The target was S-adenosylmethionine tRNA ribosyltransferase from Burkholderiales.

Target sequence: MTPGRKPGAQPVADSTIEECLFGLLAQRCEGATVCPSDVARALVADADRWRALMPQVRQVAQRLAQDKRLRVTRKGVPVDATSRGGPIRLGRPDKS

Starting nanobody, numbered sequentially rather than by an antibody scheme: QVQLVESGGALVQPGGSLRLSCAASGFTVRYVVMRWYRQAPGKEREWVAGIGAIVGGTSYEDSVKGRFTISRDDARNTVYLQMNSLKPEDTAVYYCAADVLGRGRNPRLPSYWGQGTQVTVSS

Every structure and binding effect described here was computed, not measured.

In the first step, Y31F+I54V raised the binder's predicted affinity above that of the starting nanobody. In CDR1, Y31 had rested against target G23; phenylalanine, lacking the hydroxyl, kept that contact and also reached target E19. In CDR2, the smaller V54 met the same target residues as isoleucine: T16, E19, C20 and L43. Trimmer nonpolar side chains may have fitted this helical surface better, although the two effects could not be separated. The variant became the working design.

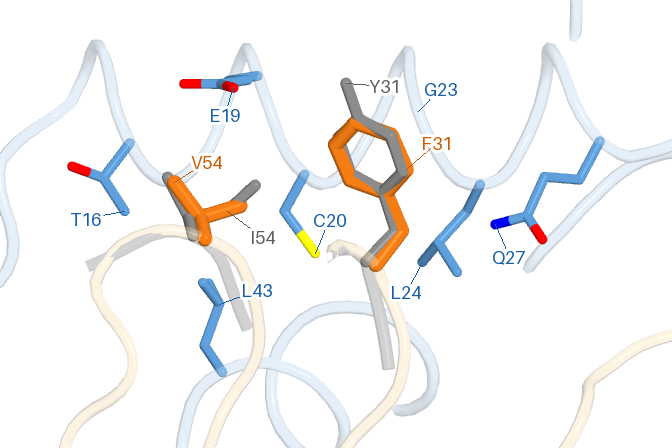
Y31F+I54V near target T16, E19, C20, G23 and L43, with old side chains in gray, new ones in orange and target residues in blue. Here and below, any dashes link polar atoms that lie close in one sampled model; the discussion ignores those that don't recur across predictions.

The next variant, R30Y+V54I, was classed by prediction as affinity-reducing. Binder R30 had formed a salt bridge with target E19, whereas tyrosine lay against the glutamate and hydrogen-bonded to it without offering a countercharge. Binder I54 kept the partners of valine, but its neighbors A53 and V55 lost their contacts with target L43 and T16, respectively. Either the missing charge or the disturbed CDR2 fit could have been responsible. Neither substitution was kept.

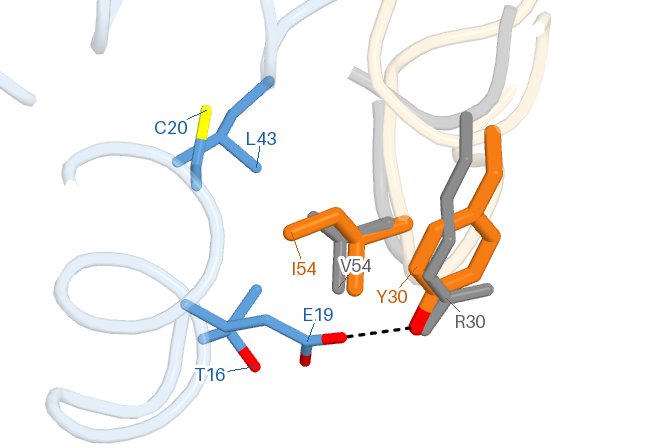
R30Y+V54I beside target T16, E19, C20 and L43.

Carrying F27L+L101G, the binder was predicted to be much weaker than the working design. Binder position 27 only grazed target Q27 with either side chain. In CDR3, L101 had nestled against target V34 and D38, and glycine left just a faint contact with D38; binder A53 also parted from target L43. Lost nonpolar contact and a more flexible loop were plausible costs, and the pair was dropped.

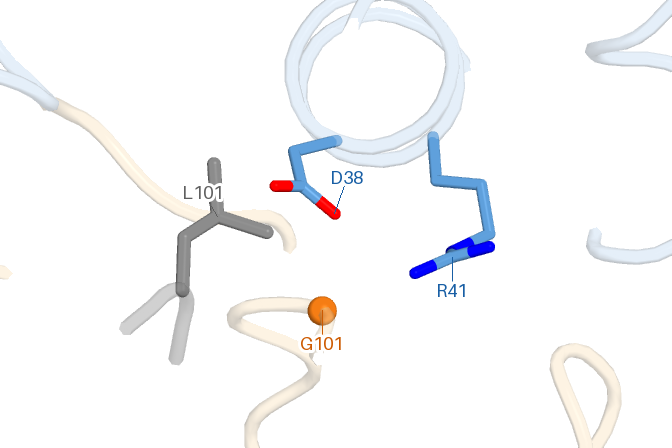
L101G near target D38 and R41, with the old binder laid onto the new pose.

With R30L+R35G, the modelled binder held the target far more loosely. Both CDR1 arginines had made polar contacts: R30 paired with target E19, while R35 hydrogen-bonded to the backbone of target A45 and lay against A47. Neither replacement had a side chain capable of such bonds, which may explain why the variant could not be placed reliably on the target. The working design kept both arginines.

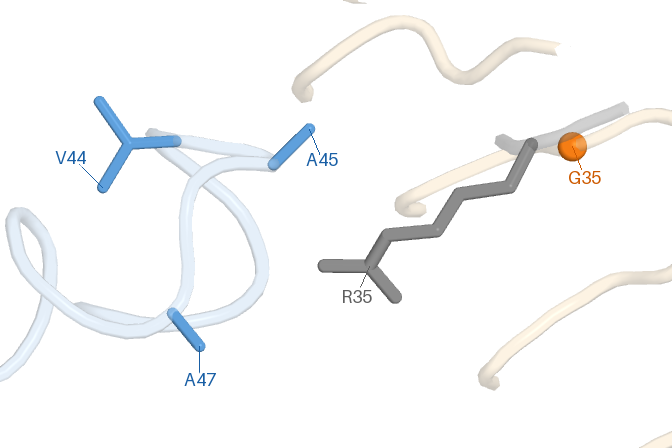
R35G alongside target V44, A45 and A47.

Against the working design, the R30E+F31Y+A53E variant was computed to be by far the weaker binder, and it was set aside. No dependable structure emerged, leaving only the old contacts as a guide. R30E would have put a negative charge opposite target E19, and F31Y restored a hydroxyl near target G23. A53E introduced a longer, charged side chain where alanine had sat against target A42 and L43, sharing a backbone hydrogen bond with A42. Repulsion and crowding were both possible.

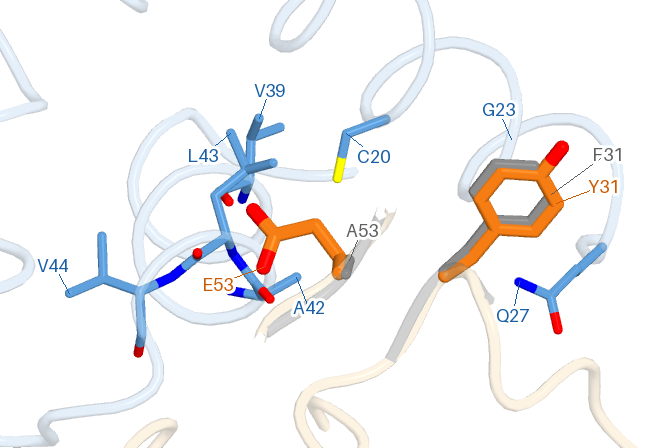
F31Y+A53E near target C20, G23, A42 and L43, with the variant laid onto the earlier design's pose.

The combination F31Y+V33D+S111D greatly weakened predicted affinity and was not adopted. The binding arrangement became uncertain. Beforehand, binder F31 had lain against target E19 and G23, and binder V33 against target A42, while S111 in CDR3 had no lasting partner. An aspartate facing the methyl group of an alanine would give up water with little in return, though this step could not single out any substitution.

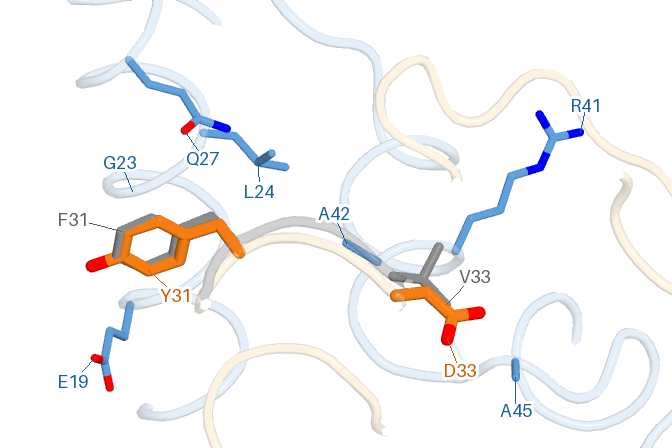
F31Y+V33D among target E19, G23, R41, A42 and A45.

Following F31L+V32G, predicted affinity fell steeply relative to the working design, which stayed unchanged. The binder lost the flat ring that had covered target E19 and G23, along with a valine that had only brushed target A42, and the model gave it no trustworthy placement. Leucine may have covered the helix less well at its exposed glycine, or the new glycine in the binder may have loosened CDR1.

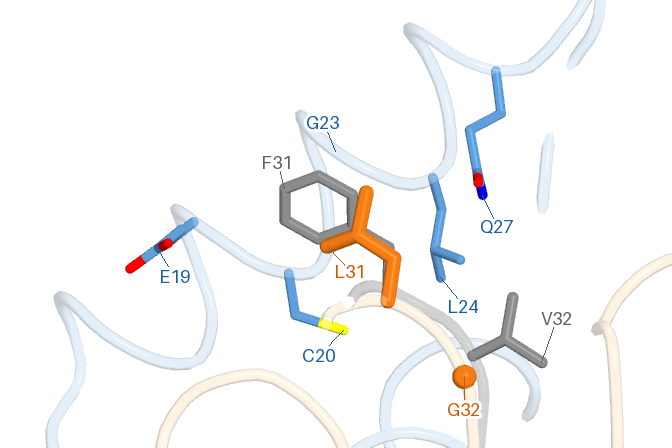
F31L+V32G beside target E19, C20, G23, L24 and Q27.

For G57M+R108Y, the prediction fell in the affinity-reducing class. In CDR2, G57 had made only glancing contact with target A45, and methionine reached out to target V12 and V44. Binder position 108 had no steady partner before or after. The contacts did not explain the decline, but they showed that added contact need not improve a design. The pair was discarded.

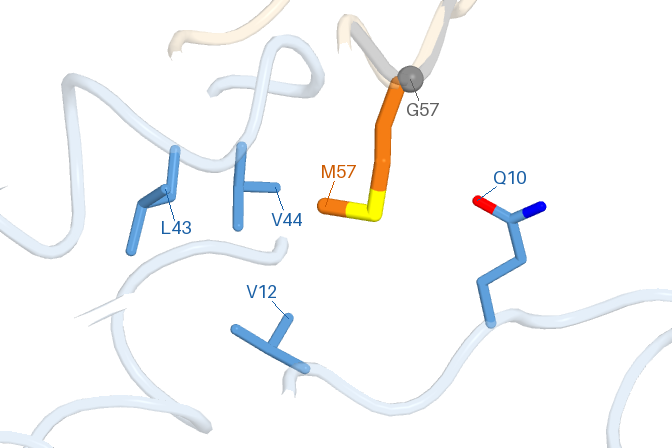
G57M with target Q10, V12, L43 and V44.

Bearing F31Y+V33D, the nanobody was expected to bind much more weakly than the working design and was not carried forward. Again the positions facing target E19, G23 and A42 were altered, and again no reliable complex resulted, so S111D had not been needed for the earlier loss. Since the starting nanobody had accommodated Y31, a charge against target A42 was the more natural suspect, but V33D was never tried alone.

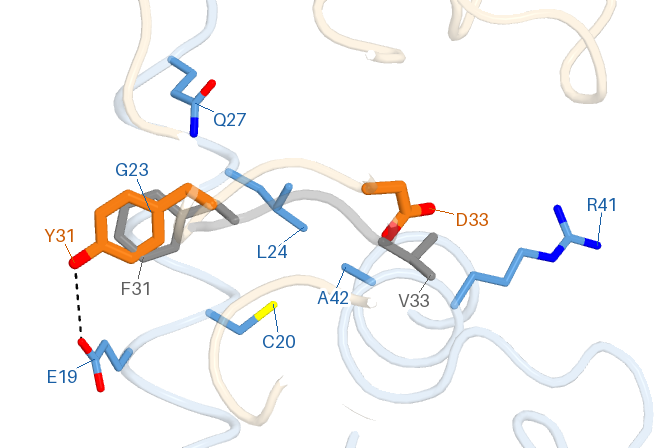
F31Y+V33D near target E19, C20, G23, R41 and A42.

With A53W+R108T, predicted binding was far looser, and both substitutions were rejected. Binder R108 had made no persistent contact, whereas A53 had fitted against target A42 and L43, close enough for its backbone to bond with that of A42. The new arrangement was unresolved. Both tryptophan and glutamate at position 53 had now accompanied large losses, consistent with a site that had room for little more than a methyl group.

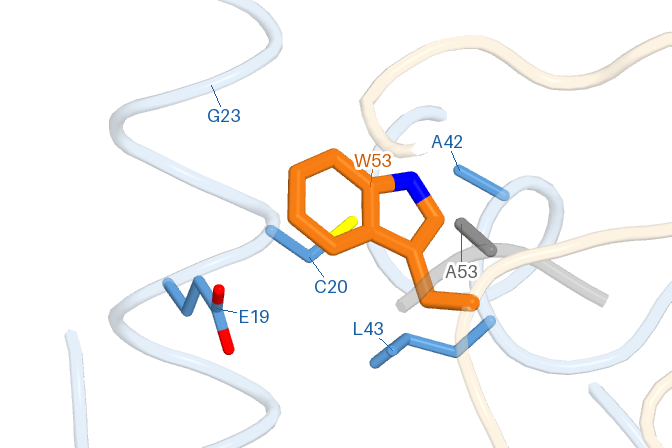
A53W among target E19, C20, G23, A42 and L43.

Compared with the working design, R35Y+V54F+L101E gave much the weaker binder in prediction and was abandoned. It altered all three CDRs and left the binding mode undefined. Tyrosine replaced the arginine bonded to the backbone of target A45, and phenylalanine added bulk where valine had met target T16, E19, C20 and L43. Glutamate replaced the leucine beside target V34 and the acidic D38. A lost hydrogen bond, crowding or repulsion could each have contributed.

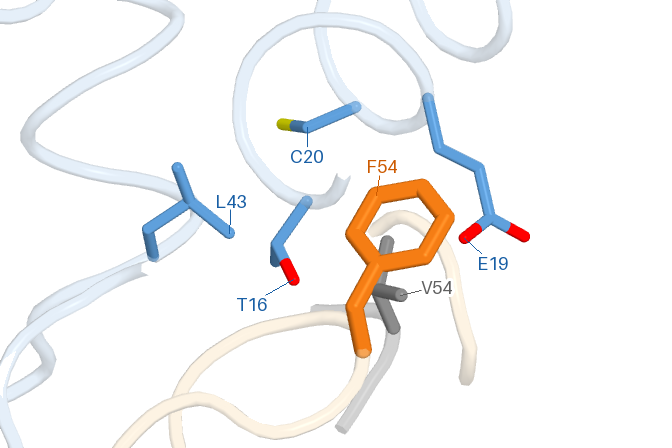
V54F beside target T16, E19, C20 and L43.

The set F31Y+G102S+R108D weakened computed affinity and was not retained. Binder Y31 still lay against target E19 and G23, but S102 lost the light contact that glycine had made with target R28, and binder V55 came away from target T16. Binder D108 merely skimmed target R41, forming no salt bridge despite the opposite charges. Several small losses may have added up.

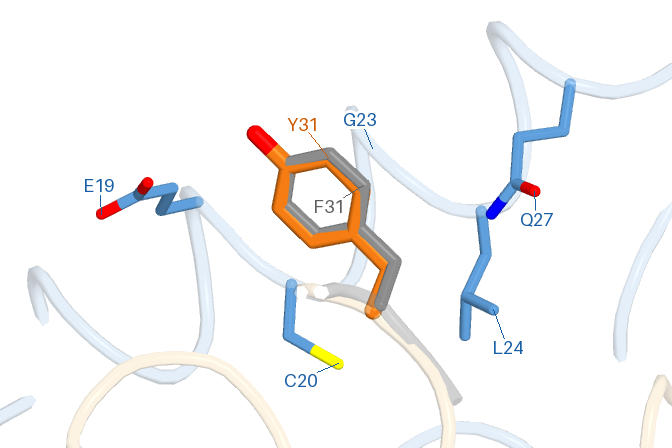
F31Y alongside target E19, C20, G23, L24 and Q27.

After V32T+G52A+R105G, predicted affinity rose above that of the working design. In CDR2, G52 had scarcely reached target A42, L43 and A45, whereas alanine settled against L43, V44 and A45, although binder A53 gave up its own contact with L43. Binder T32 lost the faint contact of valine with target A42, and position 105 had no steady partner in either form. The added methyl group may have filled a small nonpolar gap, but effects of the other substitutions on loop shape could not be excluded. All three entered the working design.

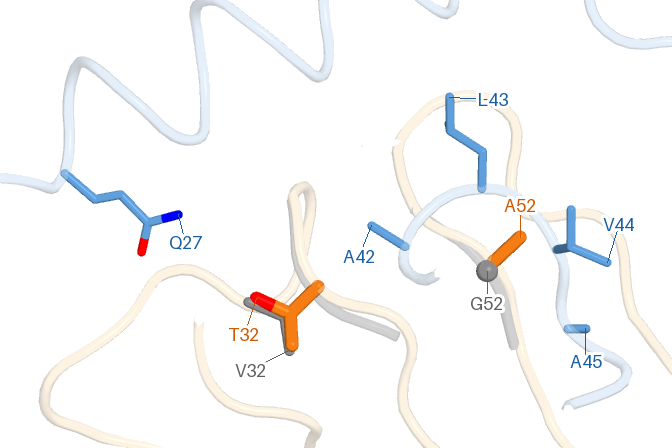
V32T+G52A near target Q27, A42, L43, V44 and A45.

The variant F31Y+L109I was classed as affinity-neutral in the computation. Binder F31 had by now been touching target L24 as well as E19 and G23, and tyrosine kept the latter two. Position 109 in CDR3 made no lasting contact with either side chain. The hydroxyl at position 31 thus seemed tolerable here, a reason not to blame it alone for earlier losses. The working design stayed as it was.

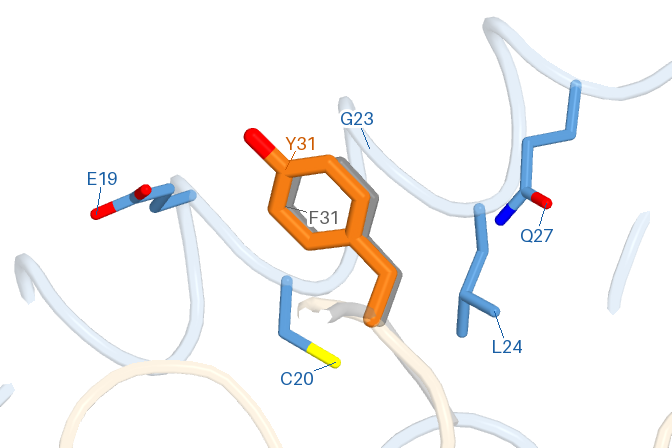
F31Y with target E19, C20, G23, L24 and Q27.

Carrying V33Y+G50W, the binder was predicted to be weaker than the working design. Binder position 33 switched from target A42 to A45, and W50 also pressed against A45, which glycine had only grazed. The binder shifted: its R35 lost the hydrogen bond to the backbone of target A45, and its A52 separated from target V44 and A45. Two large rings converging on one loop residue probably displaced more useful contacts. Neither was kept.

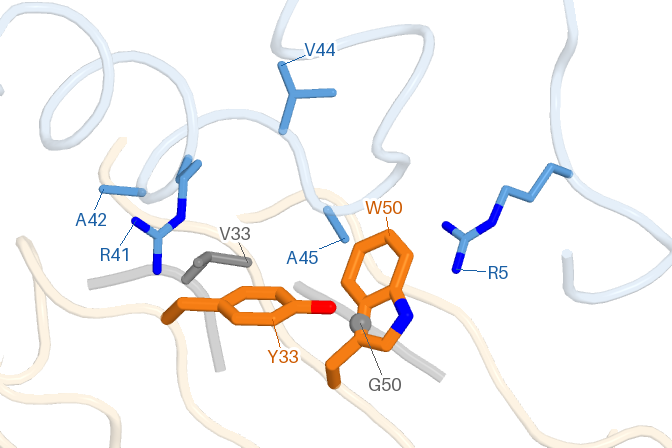
V33Y+G50W near target R5, R41, A42, V44 and A45.

With V33A+P110Y, the modelled binder held the target more tightly, and both substitutions were adopted. Binder A33 preserved the contact with target A42, while position 110 had no steady partner before or after. The gains appeared elsewhere in CDR3, where the backbones of L101 and G102 formed hydrogen bonds to target R28, and that of G105 bonded to the backbone of target T33. Binder T28 lost its backbone bond to target Q27. A smaller side chain at 33, release of the proline constraint at 110, or both may have let CDR3 settle onto the target.

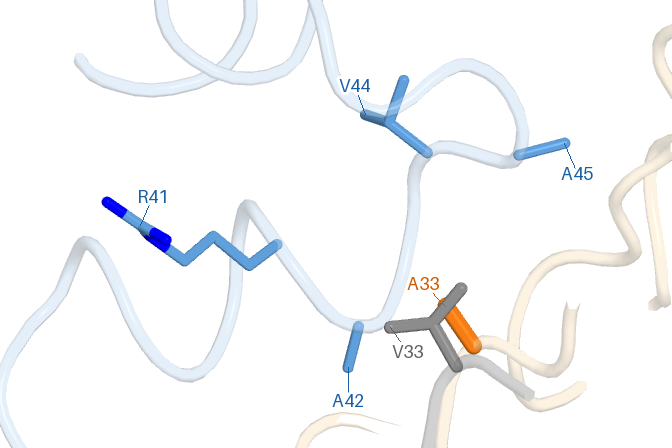
V33A beside target R41, A42, V44 and A45.

This design, carrying Y31F+V32T+V33A+G52A+I54V+R105G+P110Y, was the best overall. It was predicted to bind far better than the starting nanobody, and its interface was modelled with confidence.

Final sequence: QVQLVESGGALVQPGGSLRLSCAASGFTVRFTAMRWYRQAPGKEREWVAGIAAVVGGTSYEDSVKGRFTISRDDARNTVYLQMNSLKPEDTAVYYCAADVLGRGGNPRLYSYWGQGTQVTVSS

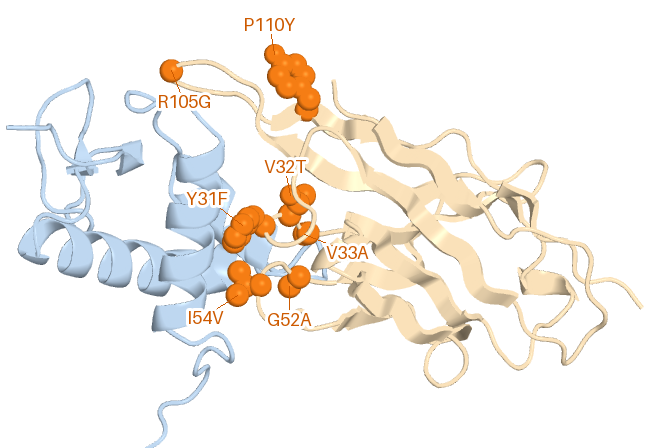
The whole final complex, with the target in pale blue, the binder in pale orange and the side chains that differ from the start as orange spheres.

The predictions favored a compact nonpolar center flanked by polar contacts. On the binder, that meant an aromatic ring at 31 over target E19 and G23, and valines at 54 and 55 against target T16, with V54 also meeting E19, C20 and L43. Alanines at binder positions 33, 52 and 53 suited the target stretch from A42 to A45, with binder S59 resting on A45. Arginine was favored at 30, for its salt bridge to target E19, and at 35, for hydrogen bonds to the backbone of target V44 and A45.

In CDR3, the favored arrangement placed leucine at 101 against target L24, R28, V34 and D38. Glycines at 102 and 105 offered backbone bonds to target R28 and T33, respectively, and N106 bonded to target T33 and R89.

The predictions disfavored variants that removed the interface arginines or L101, put acidic residues at binder positions 30, 33, 53 or 101, or added large rings at 33, 50, 53 or 54. Because substitutions always came in groups, these preferences remained inferences, but together they pointed to small central side chains that let the two backbones approach closely.